# Binding a bacterial TfoX/Sxy family protein

This site on a bacterial TfoX/Sxy family protein poses a mixed chemical problem. Its strands expose greasy, methionine-rich surface, with arginine and lysine close by. A binder must cover the hydrocarbon while compensating any polar groups it takes out of water.

Target sequence: MAYDETLVVRVRQTLSEMGGADEISMMGGLCFMRGGNMACGVSGERLMVRLGNEAAAKAAKAEDVALLQIGGGRIARAFVTVDPASIADPSSLAAWVSRGVNFADRLPPKNR

Starting minibinder, 89 residues: MSLLERMRLLIRKARKIKNELERMLNNPSATDEEIRRALEENAEDIRKFRRAVQIAPRDRGLLSEAERREAEALYLFIHIVEDLTMDDQ

Folding the sequences together gives this model.
Amino acid sequence: MAYDETLVVRVRQTLSEMGGADEISMMGGLCFMRGGNMACGVSGERLMVRLGNEAAAKAAKAEDVALLQIGGGRIARAFVTVDPASIADPSSLAAWVSRGVNFADRLPPKNR
Amino acid sequence: MSLLERMRLLIRKARKIKNELERMLNNPSATDEEIRRALEENAEDIRKFRRAVQIAPRDRGLLSEAERREAEALYLFIHIVEDLTMDDQ
């Protein structure tokens, strides 16, 4: 597994204040799930956040935010990754996590 | 066919689906549309597998620990692929 466990602990603590999440360690990262839908995660040292296509494209205009790249050079257009420096502050981390949680919570549950 | 035998059949089918999706994810030429199509072509087996995993803890003919871990890993892998390739609006 190749992800920052310290960041995982920070995200888990943040999520505990938002009703928690299920955790899945898959494909070299850690994913936090709400109602069976991916909300956010950690890949390497970067936070991953599900924003939806339009919001992700808008957020990715910033130099510290990029669309999520998955294997094979593939882009997951609804997801962004955020530089560690931009989430060092706890309130900044919480804001990003909240956006992912809010997106996932609007989706129909997958019954885990 | 018993419930346990049905579960093991569904696990074998899920394993094939996972291997197909994994190959597509690792192939730069495979598009998200092709991956979504593969998910749609397997949608019924995925739904049956999902249900089987949800009731597995209640089954008295319980899967081995290794089988349960594999079933859960397959279940979660397919969900993650769905989410990563979904056309989120």

All structures and effects on binding here are computed, reflecting a prediction model's assessment of the interface, and none is measured. Each mutant of the binder is built from and compared with the best design so far, the incumbent.

## The rim and the third helix

The first mutant combines N27->D and Q54->G. Binder N27, in a loop, hydrogen-bonds through its backbone to target R74, while Q54 on helix 2 bonds to the backbone of target N111. Predicted binding is essentially unchanged, and the start remains the incumbent. D27 keeps the backbone bond and G54 has no steady contact, suggesting that the glutamine's bond adds little.

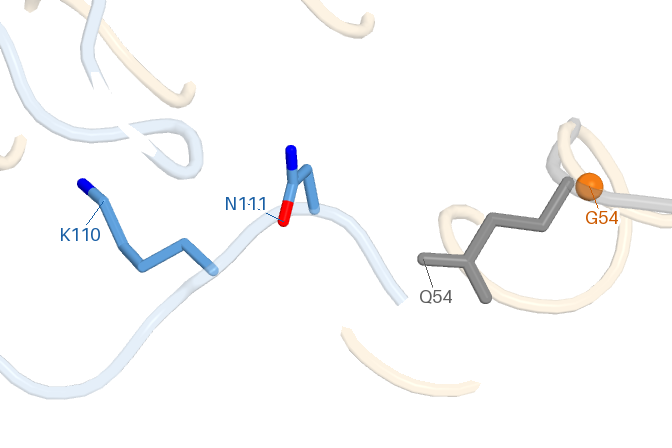
Q54->G beside target K110 and N111, with the old side chain gray, the new one orange and target residues blue. The close-ups each come from a single predicted structure, whose polar contacts are dashed; the text follows the consensus of the predictions, so the two can differ.

Next come D32->P and F77->Y. Binder D32 on helix 2 forms a salt bridge with target R74, and F77 on helix 3 rests against target M26. The mutant is predicted to bind more weakly and cannot be placed reliably. Losing the charge pair or adding a hydroxyl beside methionine could be responsible.

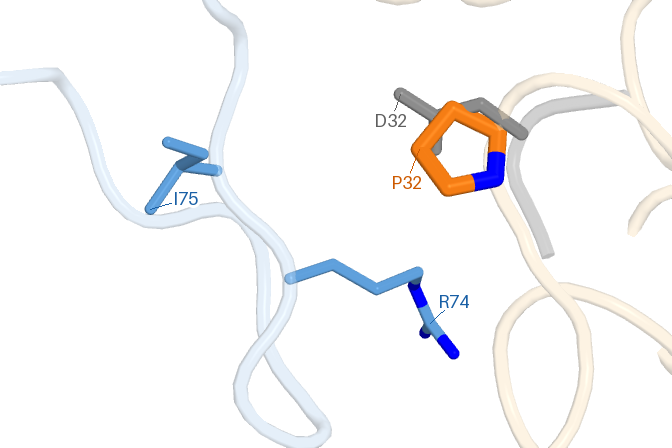
D32->P with target R74 and I75.

T31->W, R50->E and D83->Y arrive together. Binder T31, in a loop, grazes target R74, and binder R50 on helix 2 has no steady partner. D83 on helix 3 pairs with target R50 and K110 and bonds to the backbone of target M38. Predicted binding is greatly reduced, with no dependable pose. Tyrosine cannot reproduce that charged network, a plausible cause, though the other mutations may contribute.

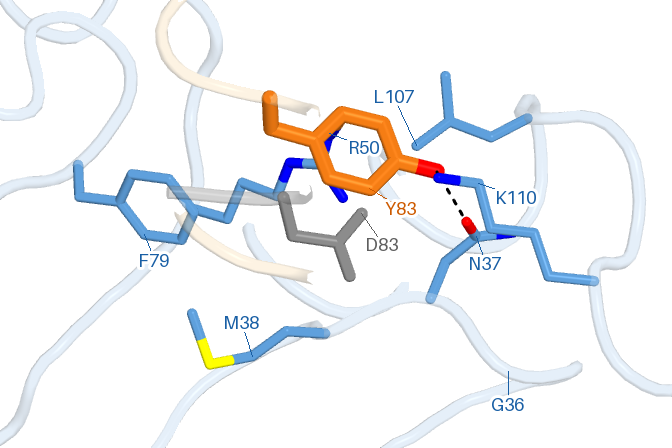
D83->Y among target residues including M38, R50 and K110.

Y75->E and D88->L both alter helix 3. Binder Y75 bonds to the backbone of target N111, while D88 pairs with target R50 and touches target N53, A78 and F103. Weaker binding is predicted. The geometry is uncertain, so the loss cannot be traced to either position.

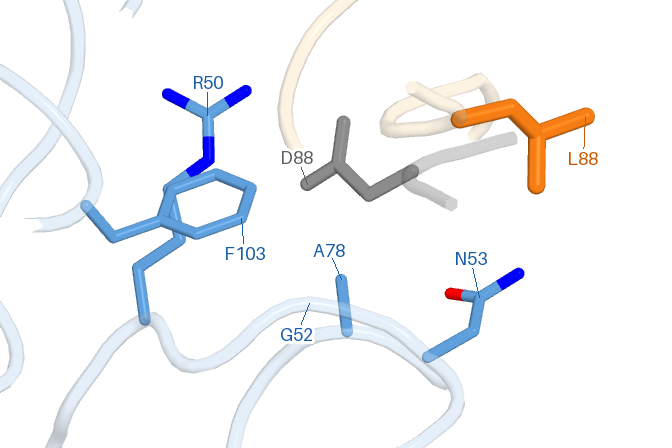
D88->L near target R50, N53, A78 and F103.

Now consider L25->D, Y75->T and L84->M. Binder L25 on helix 1 skims target loop residues including M27 and R74, Y75 bonds to target N111, and L84 on helix 3 nestles among target M27, M38, I70 and F79. Predicted binding is reduced. D25 gains a salt bridge to target R74 and M84 stays packed, but T75 hardly reaches the target, and binder M24 and N27 lose their backbone bonds to target R74. The new charge pair apparently fails to offset the losses.

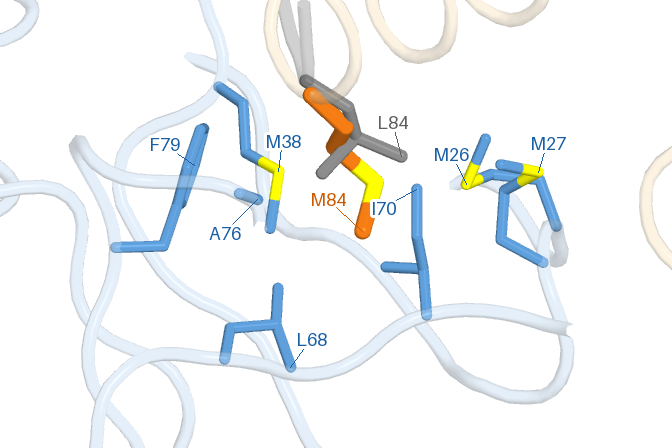
L84->M with target M26, M27, M38, I70 and F79.

Another mutant joins L84->M to N26->H and D88->T. Binder N26 on helix 1 has no stable contact, whereas L84 meets the hydrophobic patch and D88 pairs with target R50. It is predicted to bind more weakly. No trustworthy arrangement emerges, leaving the cause unresolved.

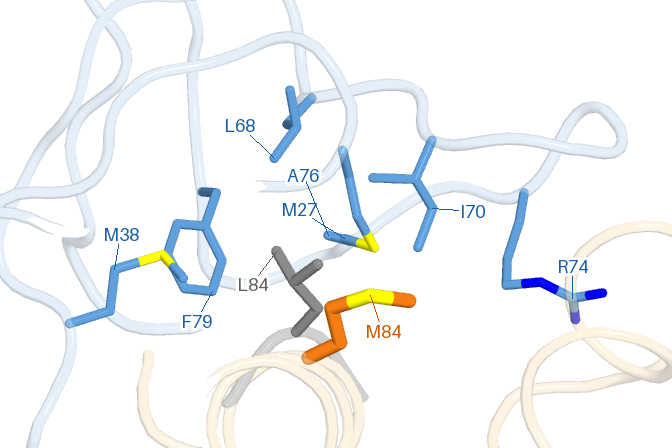
L84->M laid onto the incumbent's pose, near target M27, M38, I70 and F79.

## The middle and end of helix 3

Q54->G returns with H79->G. Binder Q54 bonds to target N111, and H79 on helix 3 leans against target K110. Predicted binding is greatly improved, and both glycines pass into the new incumbent. Neither makes much contact. Binder R50 now reaches target K110 and the binder L25 backbone bonds to target R74, although binder E82 and D87 lose polar contacts. Since Q54->G was part of a neutral pair earlier, H79->G is the likelier cause, perhaps because removing the ring makes room for the target lysine.

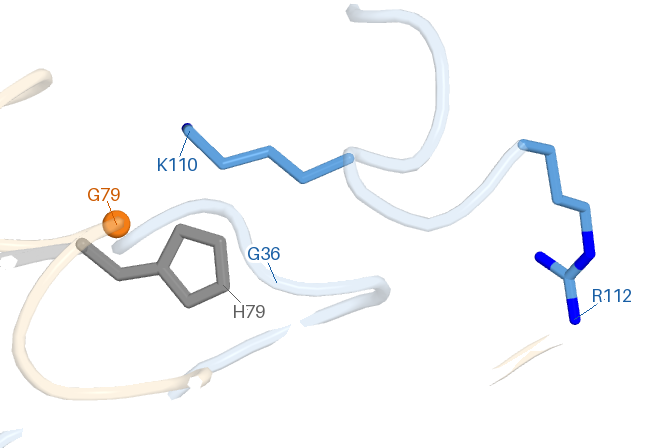
H79->G beside target G36, K110 and R112.

D83->Q and D88->T neutralize two aspartates that pair with target R50, the former also with target K110. The prediction is much weaker binding, without a reliable pose. Lost charge pairing is a reasonable explanation, but the positions are not separated.

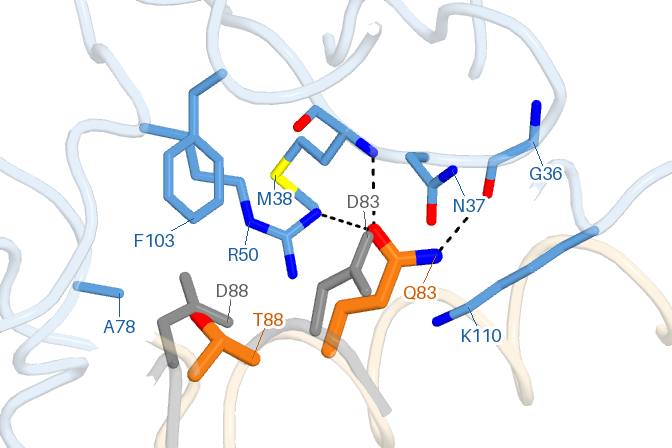
D83->Q and D88->T with target M38, R50, F103 and K110.

D32->L replaces an acidic partner of target R74, while L84->G removes a side chain lying against target M38, I70 and F79. Predicted binding falls sharply, and the binder's placement is uncertain. Besides the missing salt bridge, glycine may leave a cavity or loosen the helix.

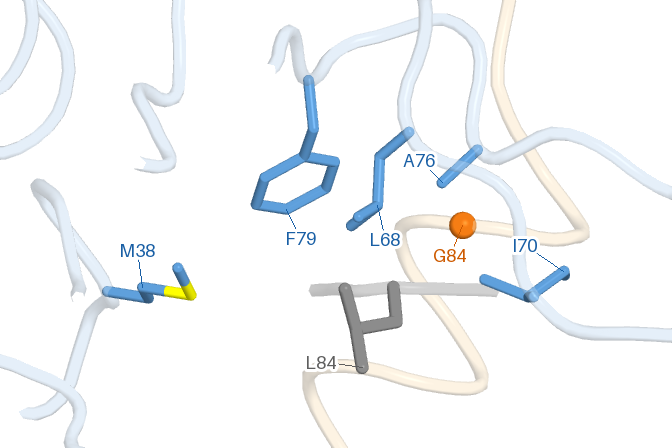
L84->G facing target M38, L68, I70, A76 and F79.

L76->I is paired with D88->L. Binder L76 on helix 3 covers target D22, I24 and M33, and D88 pairs with target R50. This mutant is predicted to bind more weakly. I76 reaches only target I24, while L88 gives up the salt bridge, touching target F103 and L107 and bonding through its backbone to target N53. Reduced strand coverage and the lost polar side chain may both matter.

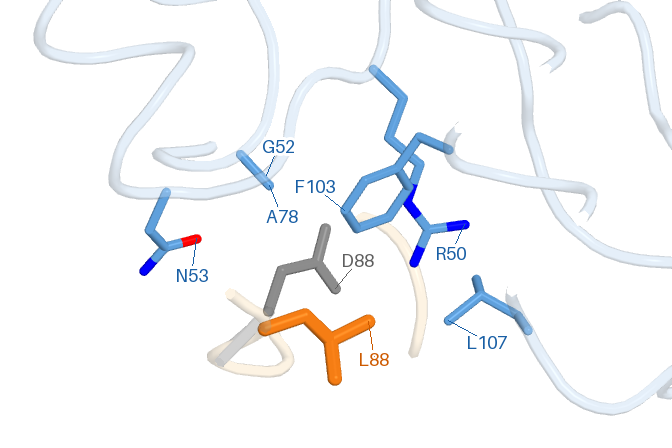
D88->L near target R50, N53, F103 and L107.

Take R50->L with D88->E, where binder R50 lies against target K110 and binder D88 pairs with target R50. Predicted binding is greatly reduced. L50 makes no lasting contact, and E88 offers only a backbone bond to target N53. Keeping a charge does not guarantee keeping a salt bridge, probably because reach matters too, although either mutation could drive the decline.

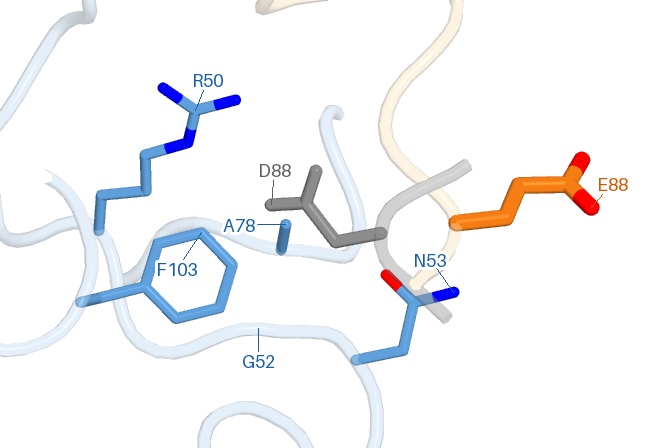
D88->E with target R50, G52, N53, A78 and F103.

R50->K, D83->H and D88->E change the same two binder positions, plus the aspartate linking target R50 and K110. Much weaker binding is expected, and no pose is convincing. Histidine lacks the negative charge that probably suits position 83, but its effect is not isolated.

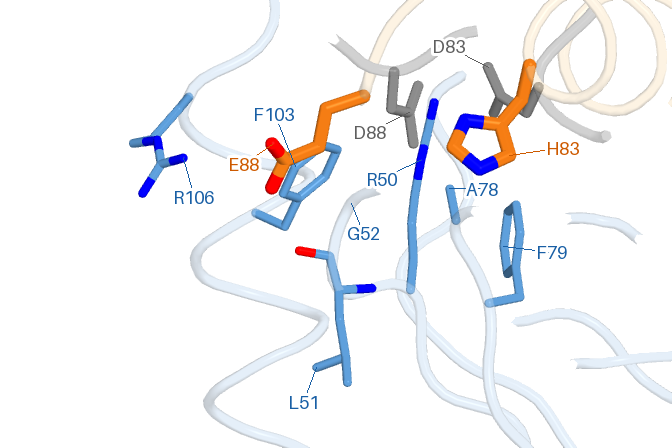
D83->H and D88->E laid onto the incumbent's pose, near target R50, F79, F103 and R106.

I80->L accompanies D88->Q. Binder I80 on helix 3 sits against target M26, C31, M33 and M38, while D88 pairs with target R50. The mutant is predicted to bind much more tightly and becomes the incumbent. L80 keeps the same neighbors, binder V81 gains contact with target M26, and Q88 hydrogen-bonds to target R50 and, through its backbone, to target N53. Leucine may suit the helix and patch better, and an amide may satisfy the arginine without a charge. Neither can be credited alone.

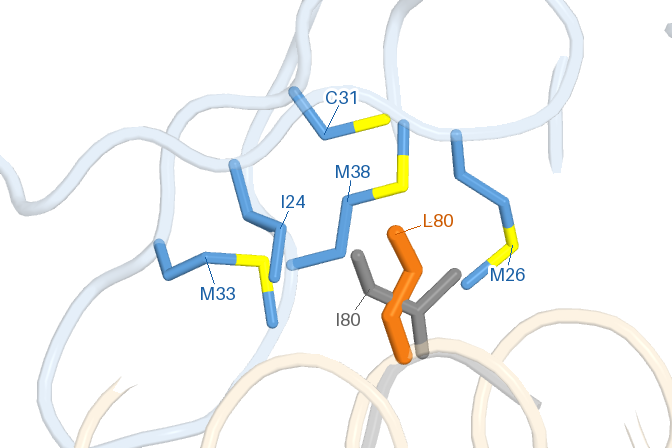
I80->L against target I24, M26, C31, M33 and M38.

## The target's tail and flanking loop

R50->Q and Y75->V face the target's tail. Binder R50 touches target K110, while Y75 lies across target G36, K110 and N111, bonding to the last. Predicted binding is reduced. Q50 preserves its contact, but V75 only touches target N111, suggesting that tyrosine's reach and hydroxyl are missed.

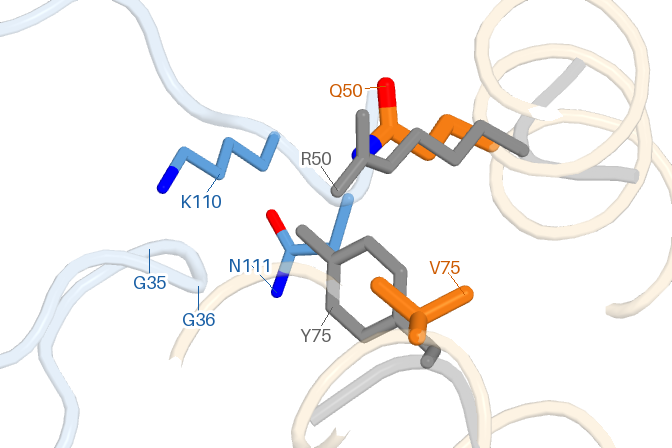
Y75->V and R50->Q with target G35, G36, K110 and N111.

G54->N, P57->R and T85->F alter lightly engaged positions. On binder helix 2, G54 grazes target N111 and P57 has no steady partner; on helix 3, T85 brushes target I70. Predicted binding is improved, and all three are carried forward. N54 bonds to both backbone and side chain of target N111, which R57 scarcely reaches, and F85 settles against target I70 and R74. The added contacts may help, as may removing a proline from a helix.

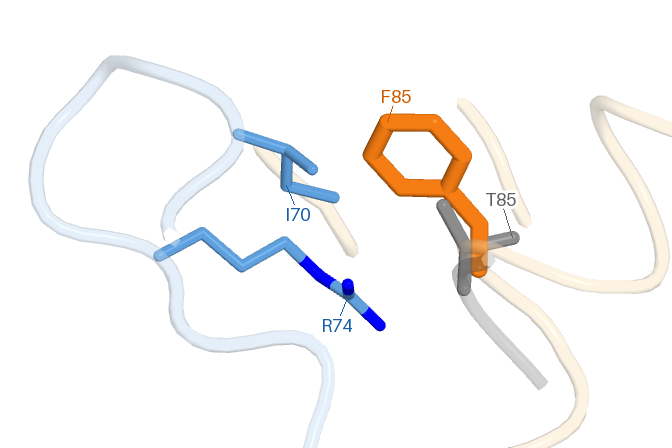
T85->F beside target I70 and R74.

D32->K reverses the charge facing target R74, and L84->F enlarges a residue now resting on target F79. The pair is predicted to bind more weakly. K32 trades the salt bridge for a bond to the backbone of target I75, while F84 spreads over target M26, M38, L68, I70 and F79. The charge reversal may outweigh any benefit from broader packing.

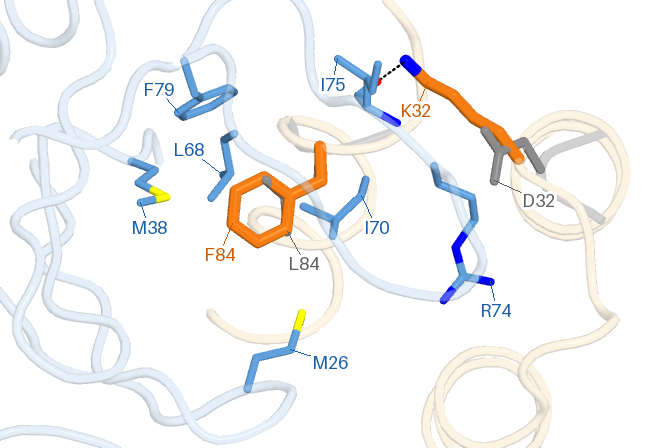
L84->F and D32->K with target M38, I70, R74, I75 and F79.

L84->F also appears with R50->N. Binder L84 touches target F79, and binder R50 touches target K110 and N111. Predicted binding is about the same, so the incumbent stays. F84 again packs broadly, and N50 adds a bond to the backbone of target K110. This points toward D32->K as the previous mutant's liability, and shows that extra contacts need not improve a prediction.

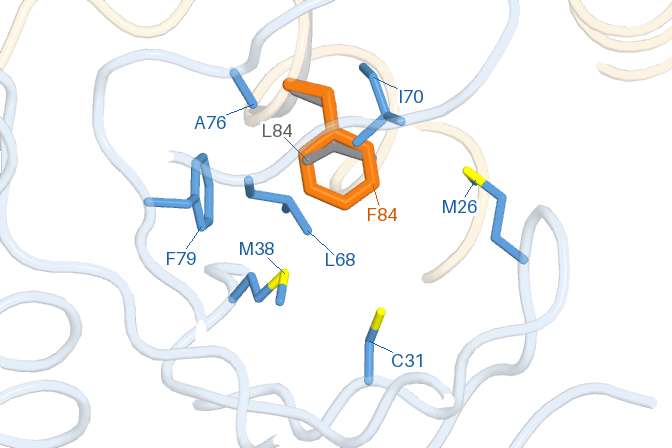
L84->F among target M26, M38, L68, I70 and F79.

## What the target wants

The best design overall carries Q54->N, P57->R, H79->G, I80->L, T85->F and D88->Q, and is predicted to bind much more tightly than the start, with a confidently modelled interface.

Final sequence: MSLLERMRLLIRKARKIKNELERMLNNPSATDEEIRRALEENAEDIRKFRRAVNIARRDRGLLSEAERREAEALYLFIGLVEDLFMDQQ

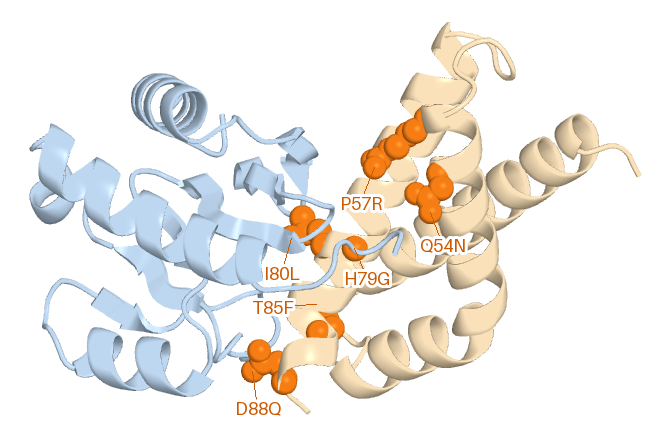
The final complex, with the target pale blue, the binder pale orange and side chains that differ from the start as orange spheres.

The predictions favor an interface carried by binder helix 3. Its hydrophobic L76, F77, L80 and V81 cover the methionine-rich strands, while L84 and F85 extend to target F79 and I70. Glycine is favored over histidine at binder position 79, beside target K110.

Around this core, they favor well-placed polar groups on the binder: aspartate at 83 for target R50 and K110, aspartate at 32 for target R74, and glutamine at 88 for target R50. Tyrosine at 75 and asparagine at 54 engage target N111.

The predictions argue against replacing binder D32, D83 or Y75, against glycine or methionine at 84, and against leucine, threonine or glutamate at 88. Every mutant carried several mutations, so these preferences are inferences, firmest where different combinations agree.